The target was phosphoribosyl-ATP pyrophosphatase from Alphaproteobacteria.

Target sequence: MGKSSKKTGKAKHPHTLDALYEVIVSRKKADPDESYTARLFSKGTAKIAQKLGEESVETVIEAMRKDKKLLAEESADLLYHLLVLWADRKVAPEDVWRILEKRRKI

Starting minibinder sequence: SEEEEKNEIVLKKAKILVEFLKDVKWHKKELSQVLDDYEAGKITLKQGANKVYKVMDRKREAKKIEYGGGYYV

Predicted structure:
């Protein structure tokens, strides 16, 4: 609610993930030999889901030590692979944000 | 202790990672060796957890190459 009328504080975080999602979608037809994201799409849903599971376990492991930067790095990898899964299954991030918003008002 | 509980979680999750890794990869082999050494009593729980962390550190460096230096931002 800043008088600066910038709307930047609320939109910046969703814009970052929304922007990343757009990059991920743009890589669906990229060369799998030149793009890790394109390679994930070429390997299919099971591989993407497997990578998401791996990153989640790695995030739990990093949470056990005190270095916050390493946890943030694994968290970014986890979020990235989740967004790839959404793009693979055609889930719009807006639908996920809407669900989260509804649950905030419990 | 809290440290012991965290170290147990690290080894338990390392075992899950090994089960997820379908292909023979260097970090699967290294994690499996840490788990085998711990089960055989060759290293302590704390030593095992620290070795898992070292494998994680090397894997993180390998990801930078695999991902092409930050392509997701």
């Amino acid at each position: 609610m800043g008088k600066s009328s910038k709307k930047t504080g609320k939109a910046k975080h969703p814009h970052t993930l929304d922007a990343l999602y757009e990059v991920i979608v743009s890589r669906k037809k990229a060369d799998p030999d030149e793009s890790y994201t394109a390679r994930l799409f070429s390997k299919g849903t099971a591989k993407i889901a497997q990578k998401l599971g791996e990153e989640s376990v790695e995030t739990v492991i990093e949470a056990m030590r005190k270095d916050k930067k390493l946890l943030a790095e694994e968290s970014a990898d986890l979020l990235y692979h989740l967004l790839v899964l959404w793009a693979d299954r055609k889930v719009a991030p807006e639908d996920v944000w809407r669900i989260l918003e509804k649950r905030r008002k419990i | 202790s809290e440290e012991e509980e965290k170290n147990e979680i690290v080894l338990k999750k390392a075992k899950i990672l090994v089960e997820f890794l379908k292909d023979v990869k260097w970090h699967k082999k290294e994690l499996s060796q840490v788990l085998d050494d711990y089960e055989a009593g060759k290293i302590t729980l704390k030593q095992g957890a620290n070795k898992v962390y070292k494998v994680m550190d090397r894997k993180r460096e390998a990801k930078k190459i695999e991902y092409g230096g930050g392509y997701y931002v």

No experiment stands behind the structures or binding outcomes described here; all are computed predictions.

With Y53F, predicted binding went down sharply relative to the starting design. The binder's Tyr53, in helix 3, had rested against the target's Ile61 and Arg65; phenylalanine kept both and added Met64. Elsewhere, the binder's Tyr67 and Val73 gained hydrogen bonds to the target's Glu55 and Ser35, while its Leu17 lost contact with Glu58 and its Phe20 lost a backbone hydrogen bond to Gln50. These mixed changes did not explain why removing a hydroxyl cost so much.

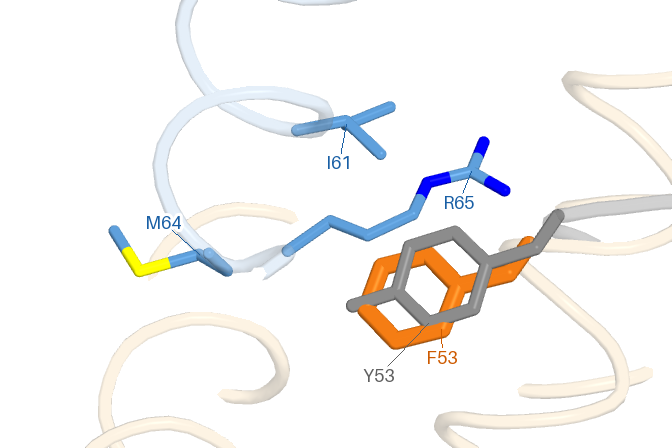
Y53F beside the target's Ile61, Met64 and Arg65, with the old side chain in gray, the new one in orange and target residues in blue. Throughout, dashed lines are the polar contacts of just the one model drawn; a bond that most other predictions lack is treated as absent in the text.

K13A likely favored complex formation, and the variant became the current lead. In helix 1, the binder's Lys13 had lain across the target's Val60 and Ile61, whereas alanine reached only Ile61. A small nonpolar residue may have suited this hydrophobic patch better than a long, charged one. The binder's Tyr72 lost a hydrogen bond to the target's Asp77, and its Tyr67 and Val73 gained the same bonds as with Y53F, so those bonds alone were unlikely to explain the improvement.

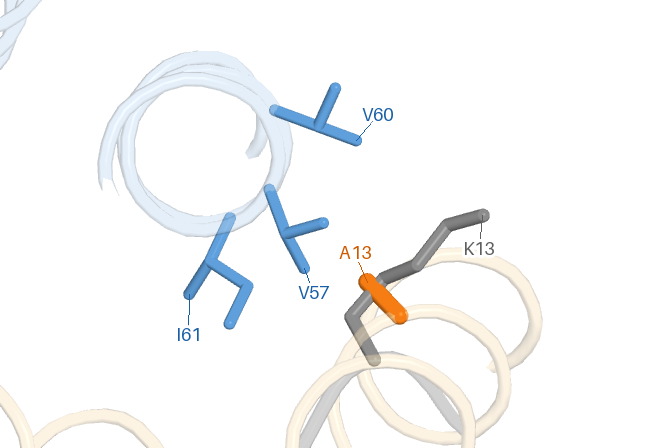
K13A with the target's Val57, Val60 and Ile61.

Predicted affinity after K6R stood about level with that of the current lead, and the edit was not kept. Arginine preserved the contact that the binder's Lys6, early in helix 1, had made with the target's Met64. It also brought its positive charge near the target's Lys66, with no evident penalty.

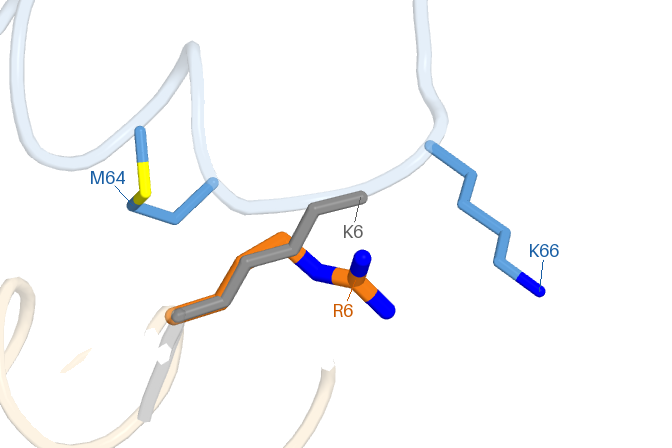
K6R with the target's Met64 and Lys66.

For K6F, the verdict was likely no change in binding, and Lys6 stayed. Phenylalanine touched the target's Lys66 as well as Met64, while the binder's Lys22 lost contact with the target's Gln50. Since lysine, arginine and phenylalanine performed similarly, position 6 seemed indifferent to charge, with each offering enough hydrocarbon surface to meet the methionine.

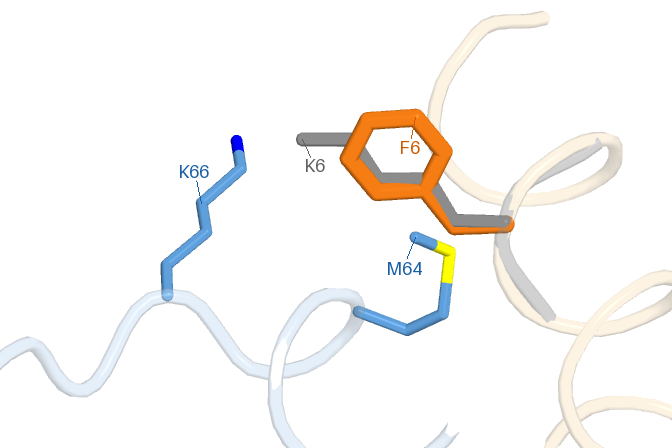
K6F with the target's Met64 and Lys66.

With Y53D, predicted binding fell, and the edit was discarded. In the current lead, the binder's Tyr53 covered the target's Ile61, Met64 and Arg65 and formed a hydrogen bond to the Met64 backbone. Aspartate retained only Arg65, now through a salt bridge, and the binder's Arg60 lost its salt bridge to the target's Glu74. The new ion pair apparently could not replace tyrosine's combination of a broad ring and a distal hydroxyl.

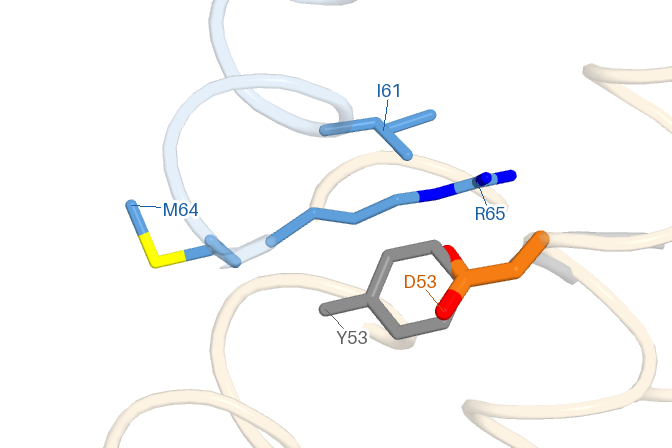
Y53D with the target's Ile61, Met64 and Arg65.

Y71D likely left complex formation unaffected and was not adopted. The binder's Tyr71, in the loop after helix 3, had lain against the target's Asp77 and Tyr80, with a hydrogen bond to Asp77 and a backbone hydrogen bond to Thr37. Aspartate made no persistent contact with the target. That so much could be lost without a clear cost suggested that this residue contributed little, perhaps because the terminal loop could rearrange.

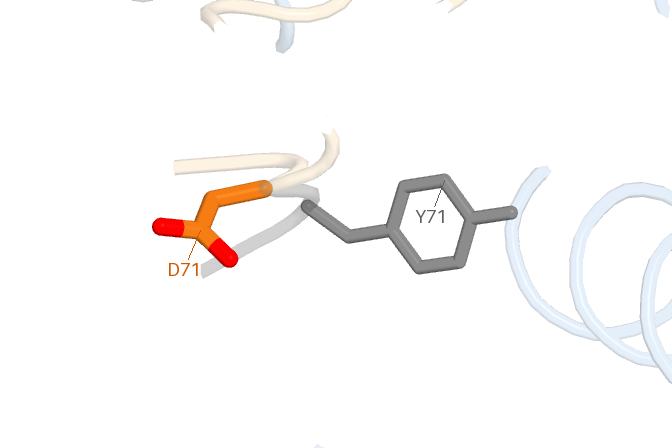
Y71D, with the old binder superimposed on the new pose and no target residue near enough to be drawn.

Predicted affinity after D57F stood far below that of the current lead, so Asp57 was retained. This helix 3 residue of the binder had formed a salt bridge with the target's Arg65, despite lying near the similarly charged Glu62. The variant could not be placed reliably on the target, so its contacts were unknown. Loss of the ion pair and the added bulk of the ring were both plausible causes.

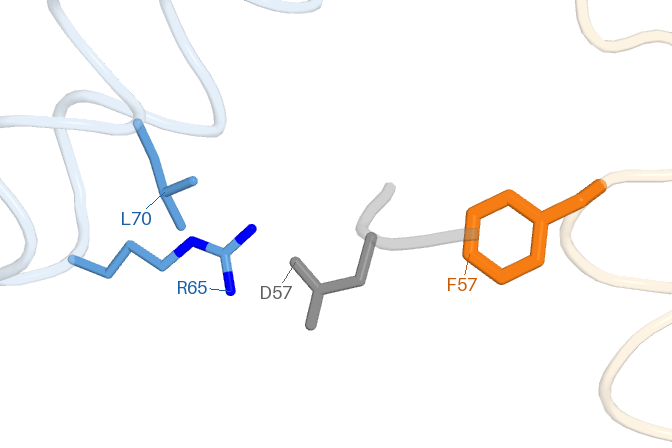
D57F, with the variant superimposed on the earlier design's pose, beside the target's Arg65 and Leu70.

For V10K, the prediction was much worse binding, and the edit was set aside. The binder's Val10, in helix 1, had made a nonpolar contact with the target's Met64. With lysine there, no trustworthy arrangement of the complex emerged. Position 10 may have been more enclosed than position 6, making a long, charged side chain harder to accommodate against the same methionine.

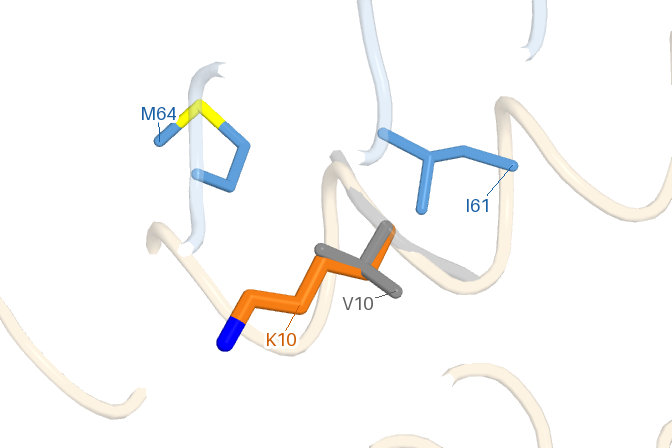
V10K with the target's Ile61 and Met64.

With Y53S, predicted binding declined, and the current lead was unchanged. Serine still touched the target's Arg65 but gave up the contacts with Ile61 and Met64, including the hydrogen bond to the Met64 backbone. A hydroxyl on a short side chain had now fallen short, as had a ring without a hydroxyl. The binder's position 53 therefore appeared to need both the reach and the polar tip of tyrosine.

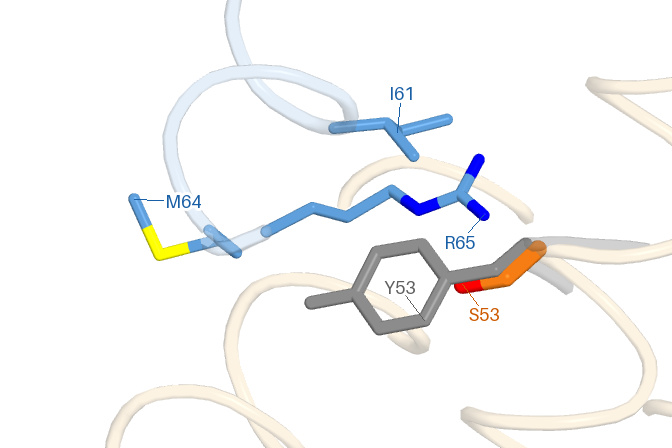
Y53S with the target's Ile61, Met64 and Arg65.

A14L likely disfavored complex formation strongly and was not carried forward. The binder's Ala14, in helix 1, had only grazed the target's Ile61, and leucine established no lasting target contact, although the binder's Met56 gained one with the target's Glu62. The contacts did not account for so large a loss. One possibility was that the larger side chain disturbed the packing of the binder's own helices.

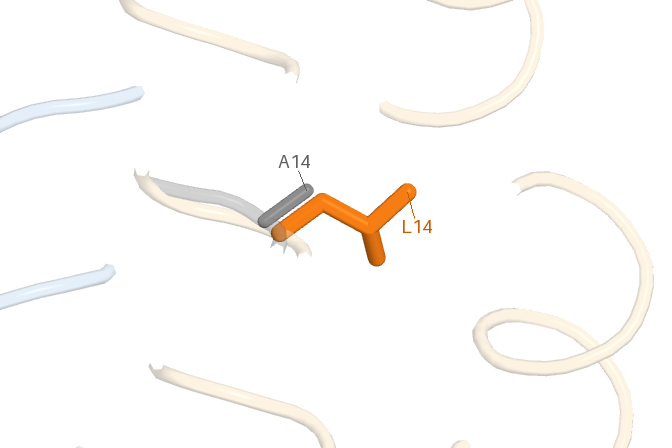
A14L, with no target residue near enough to be drawn.

Predicted affinity after Y67M was roughly equal to that of the current lead, which kept its tyrosine. The binder's Tyr67, late in helix 3, had touched the target's Tyr36 and His81 and formed a hydrogen bond with Glu55. Methionine preserved only the Tyr36 contact. A nonpolar side chain against that ring seemed sufficient, and the hydrogen bond appeared dispensable.

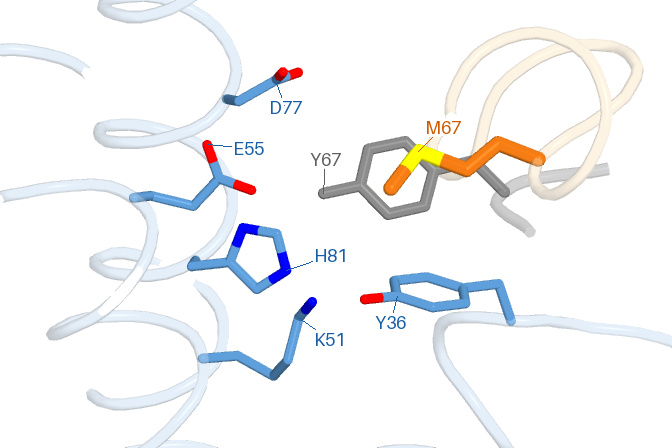
Y67M with the target's Tyr36, Lys51, Glu55, Asp77 and His81.

For L21P, the outcome was likely no change in binding, and Leu21 remained. In the loop following the binder's helix 1, leucine had touched the target's Glu54, whereas proline met Gln50. Among other shifts, the binder's Lys28 gained a salt bridge to the target's Glu54, while its Lys59 lost contact with the target's Glu58 and its Lys63 lost a salt bridge to that glutamate. The loop apparently tolerated proline's restricted backbone, and the gains and losses may have offset one another.

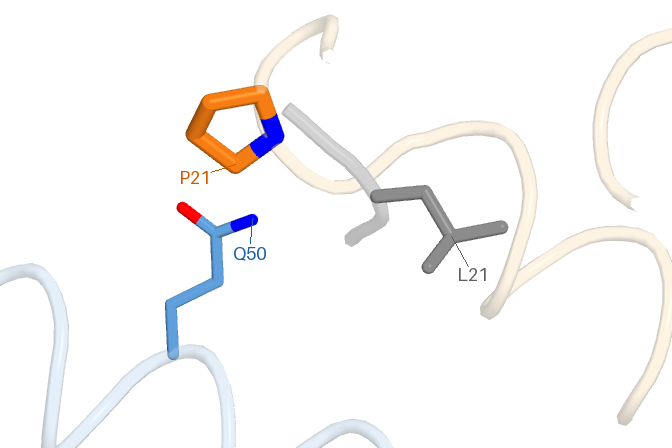
L21P, with the old binder superimposed on the new pose, beside the target's Gln50.

With L17V, predicted binding went down, and the edit was dropped. From helix 1, the binder's Leu17 had spanned the target's Glu54, Val57 and Glu58. The shorter valine reached only Val57, and a new contact between the binder's Met56 and the target's Glu62 did not compensate. Leucine's length probably mattered because it covered the hydrocarbon portions of the glutamates along with the valine between them.

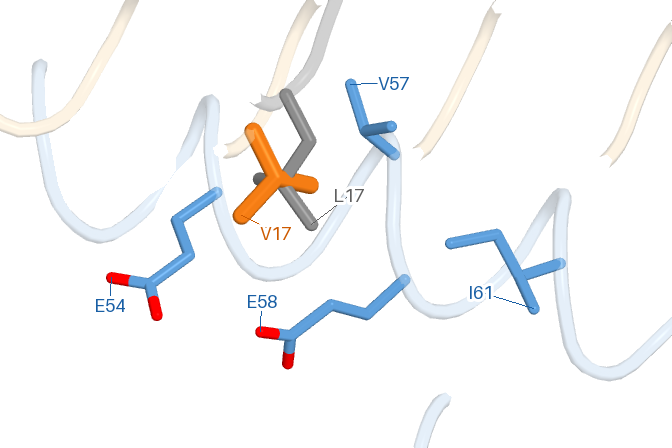
L17V with the target's Glu54, Val57, Glu58 and Ile61.

I9D likely disfavored complex formation by a wide margin and was not retained. The binder's Ile9, in helix 1, had sat against the target's Met64, which aspartate scarcely reached. The binder's Glu66 gained a backbone hydrogen bond to the target's Arg39, to no apparent benefit. Together with V10K, this suggested that the methionine was best met by nonpolar residues at positions 9 and 10, where a charge could lose hydration without finding a partner.

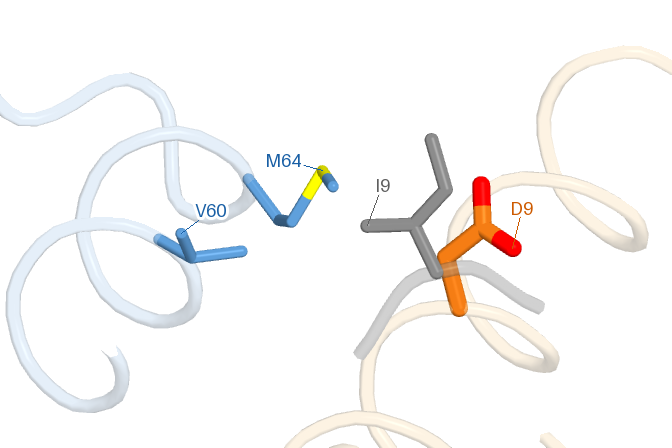
I9D with the target's Val60 and Met64.

Predicted affinity after K59R stood above that of the current lead, and the variant took its place. The binder's Lys59, in helix 3, had lain against the target's Glu58 and formed a salt bridge with it, while sitting near the positive Lys51. Arginine lost the Glu58 interaction and remained near Lys51, so its own contacts did not explain the gain. Farther away, the binder's Tyr72 left the target's Leu20 and formed hydrogen bonds with Asp77, including its backbone. The benefit may thus have been indirect.

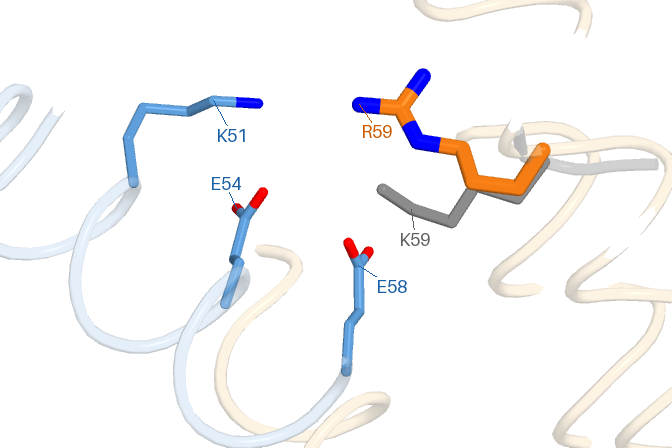
K59R with the target's Lys51, Glu54 and Glu58.

For A62E, the prediction was little or no change in binding, and the edit was not taken up. Neither alanine nor glutamate at this position in the binder's helix 3 engaged the target consistently. The added negative charge presumably stayed in solvent, clear of the target's acidic residues.

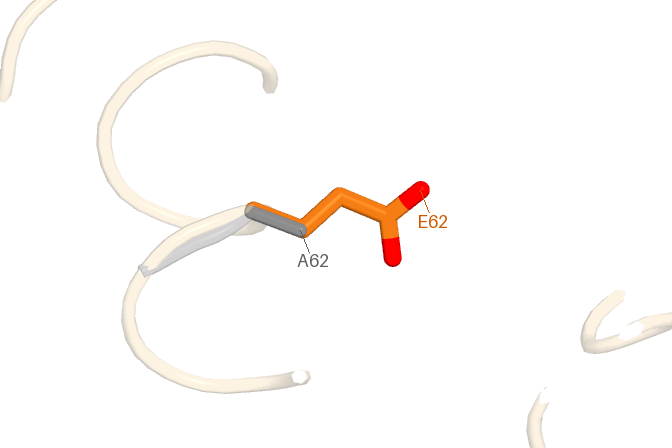
A62E, with no target residue near enough to be drawn.

With K63V, predicted binding weakened, so Lys63 stayed. This lysine in the binder's helix 3 had formed salt bridges with the target's Glu55, Glu58, Glu74 and Asp77, whereas valine made no sustained target contact. The binder's Arg59 picked up Glu55 and Glu58, but its Glu66 lost a salt bridge to the target's Lys51, and its Tyr67 lost the target's Glu55 and His81. The acidic cluster probably required a long, positive side chain, a role that Arg59 could only partly assume.

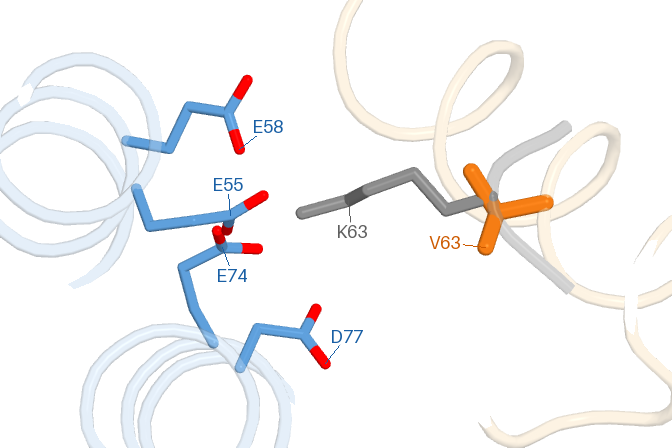
K63V with the target's Glu55, Glu58, Glu74 and Asp77.

R60D likely disfavored complex formation severely and was discarded. The binder's Arg60, in helix 3, had formed salt bridges with the target's Glu62 and Glu73 and touched Leu70, although it lay near the positive Arg65. Aspartate lost these interactions and placed a negative charge near Glu73. Among more distant changes, the binder's Phe20 and Lys22 lost side-chain contact with the target's Gln50. Turning attraction into repulsion on this acidic surface was the most plausible cause of the decline.

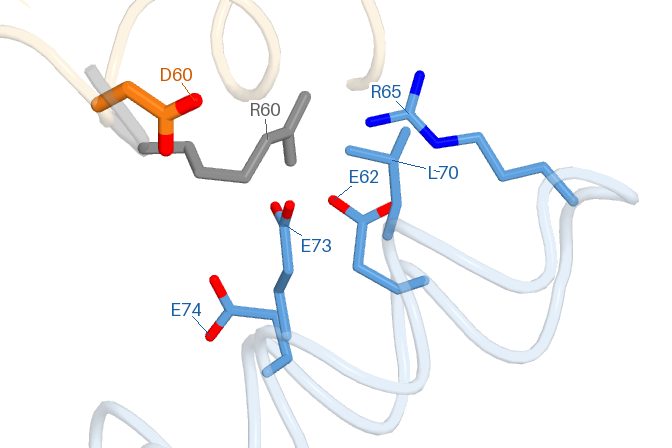
R60D with the target's Glu62, Arg65, Leu70, Glu73 and Glu74.

The best design overall was K13A+K59R, which had a confidently modelled interface and was predicted to bind far better than the starting design.

Final minibinder sequence: SEEEEKNEIVLKAAKILVEFLKDVKWHKKELSQVLDDYEAGKITLKQGANKVYKVMDRRREAKKIEYGGGYYV

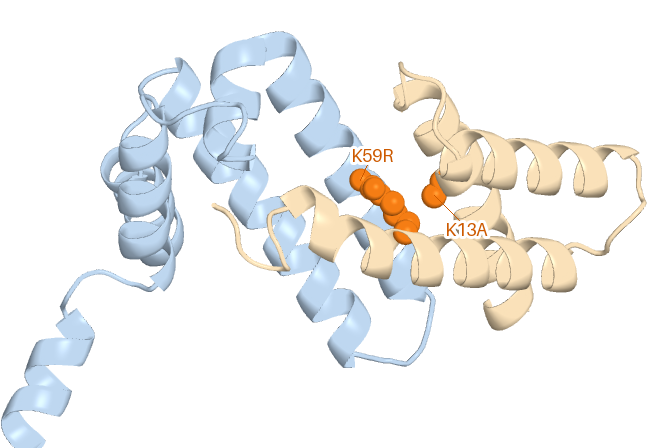
The whole final complex, with the target in pale blue, the binder in pale orange and the side chains changed by K13A+K59R as orange spheres.

Taken together, the predictions favored a binder that met the target's Val57, Ile61 and Met64 with nonpolar side chains of the right size. In helix 1, this meant isoleucine at 9, valine at 10, alanine at 13 and 14, and leucine at 17. In helix 3, tyrosine at 53 was preferred to every substitute tried. The binder's Phe20 and Met56 also lay on this face of the target but were never varied.

On the polar side of the interface, the predictions favored complementary charges: lysine at 63 for the target's cluster of Glu55, Glu58, Glu74 and Asp77, arginine at 60 for its Glu62 and Glu73, and aspartate at 57 for its Arg65. Arginine was preferred to lysine at 59, for reasons that remained uncertain. Binder positions 6, 21, 62, 67 and 71 tolerated the substitutions tried. The changes to avoid, according to the predictions, were charge at 9 or 10, added bulk at 14, a shorter side chain at 17, replacement of Tyr53, and removal or reversal of the charges at 57, 60 and 63.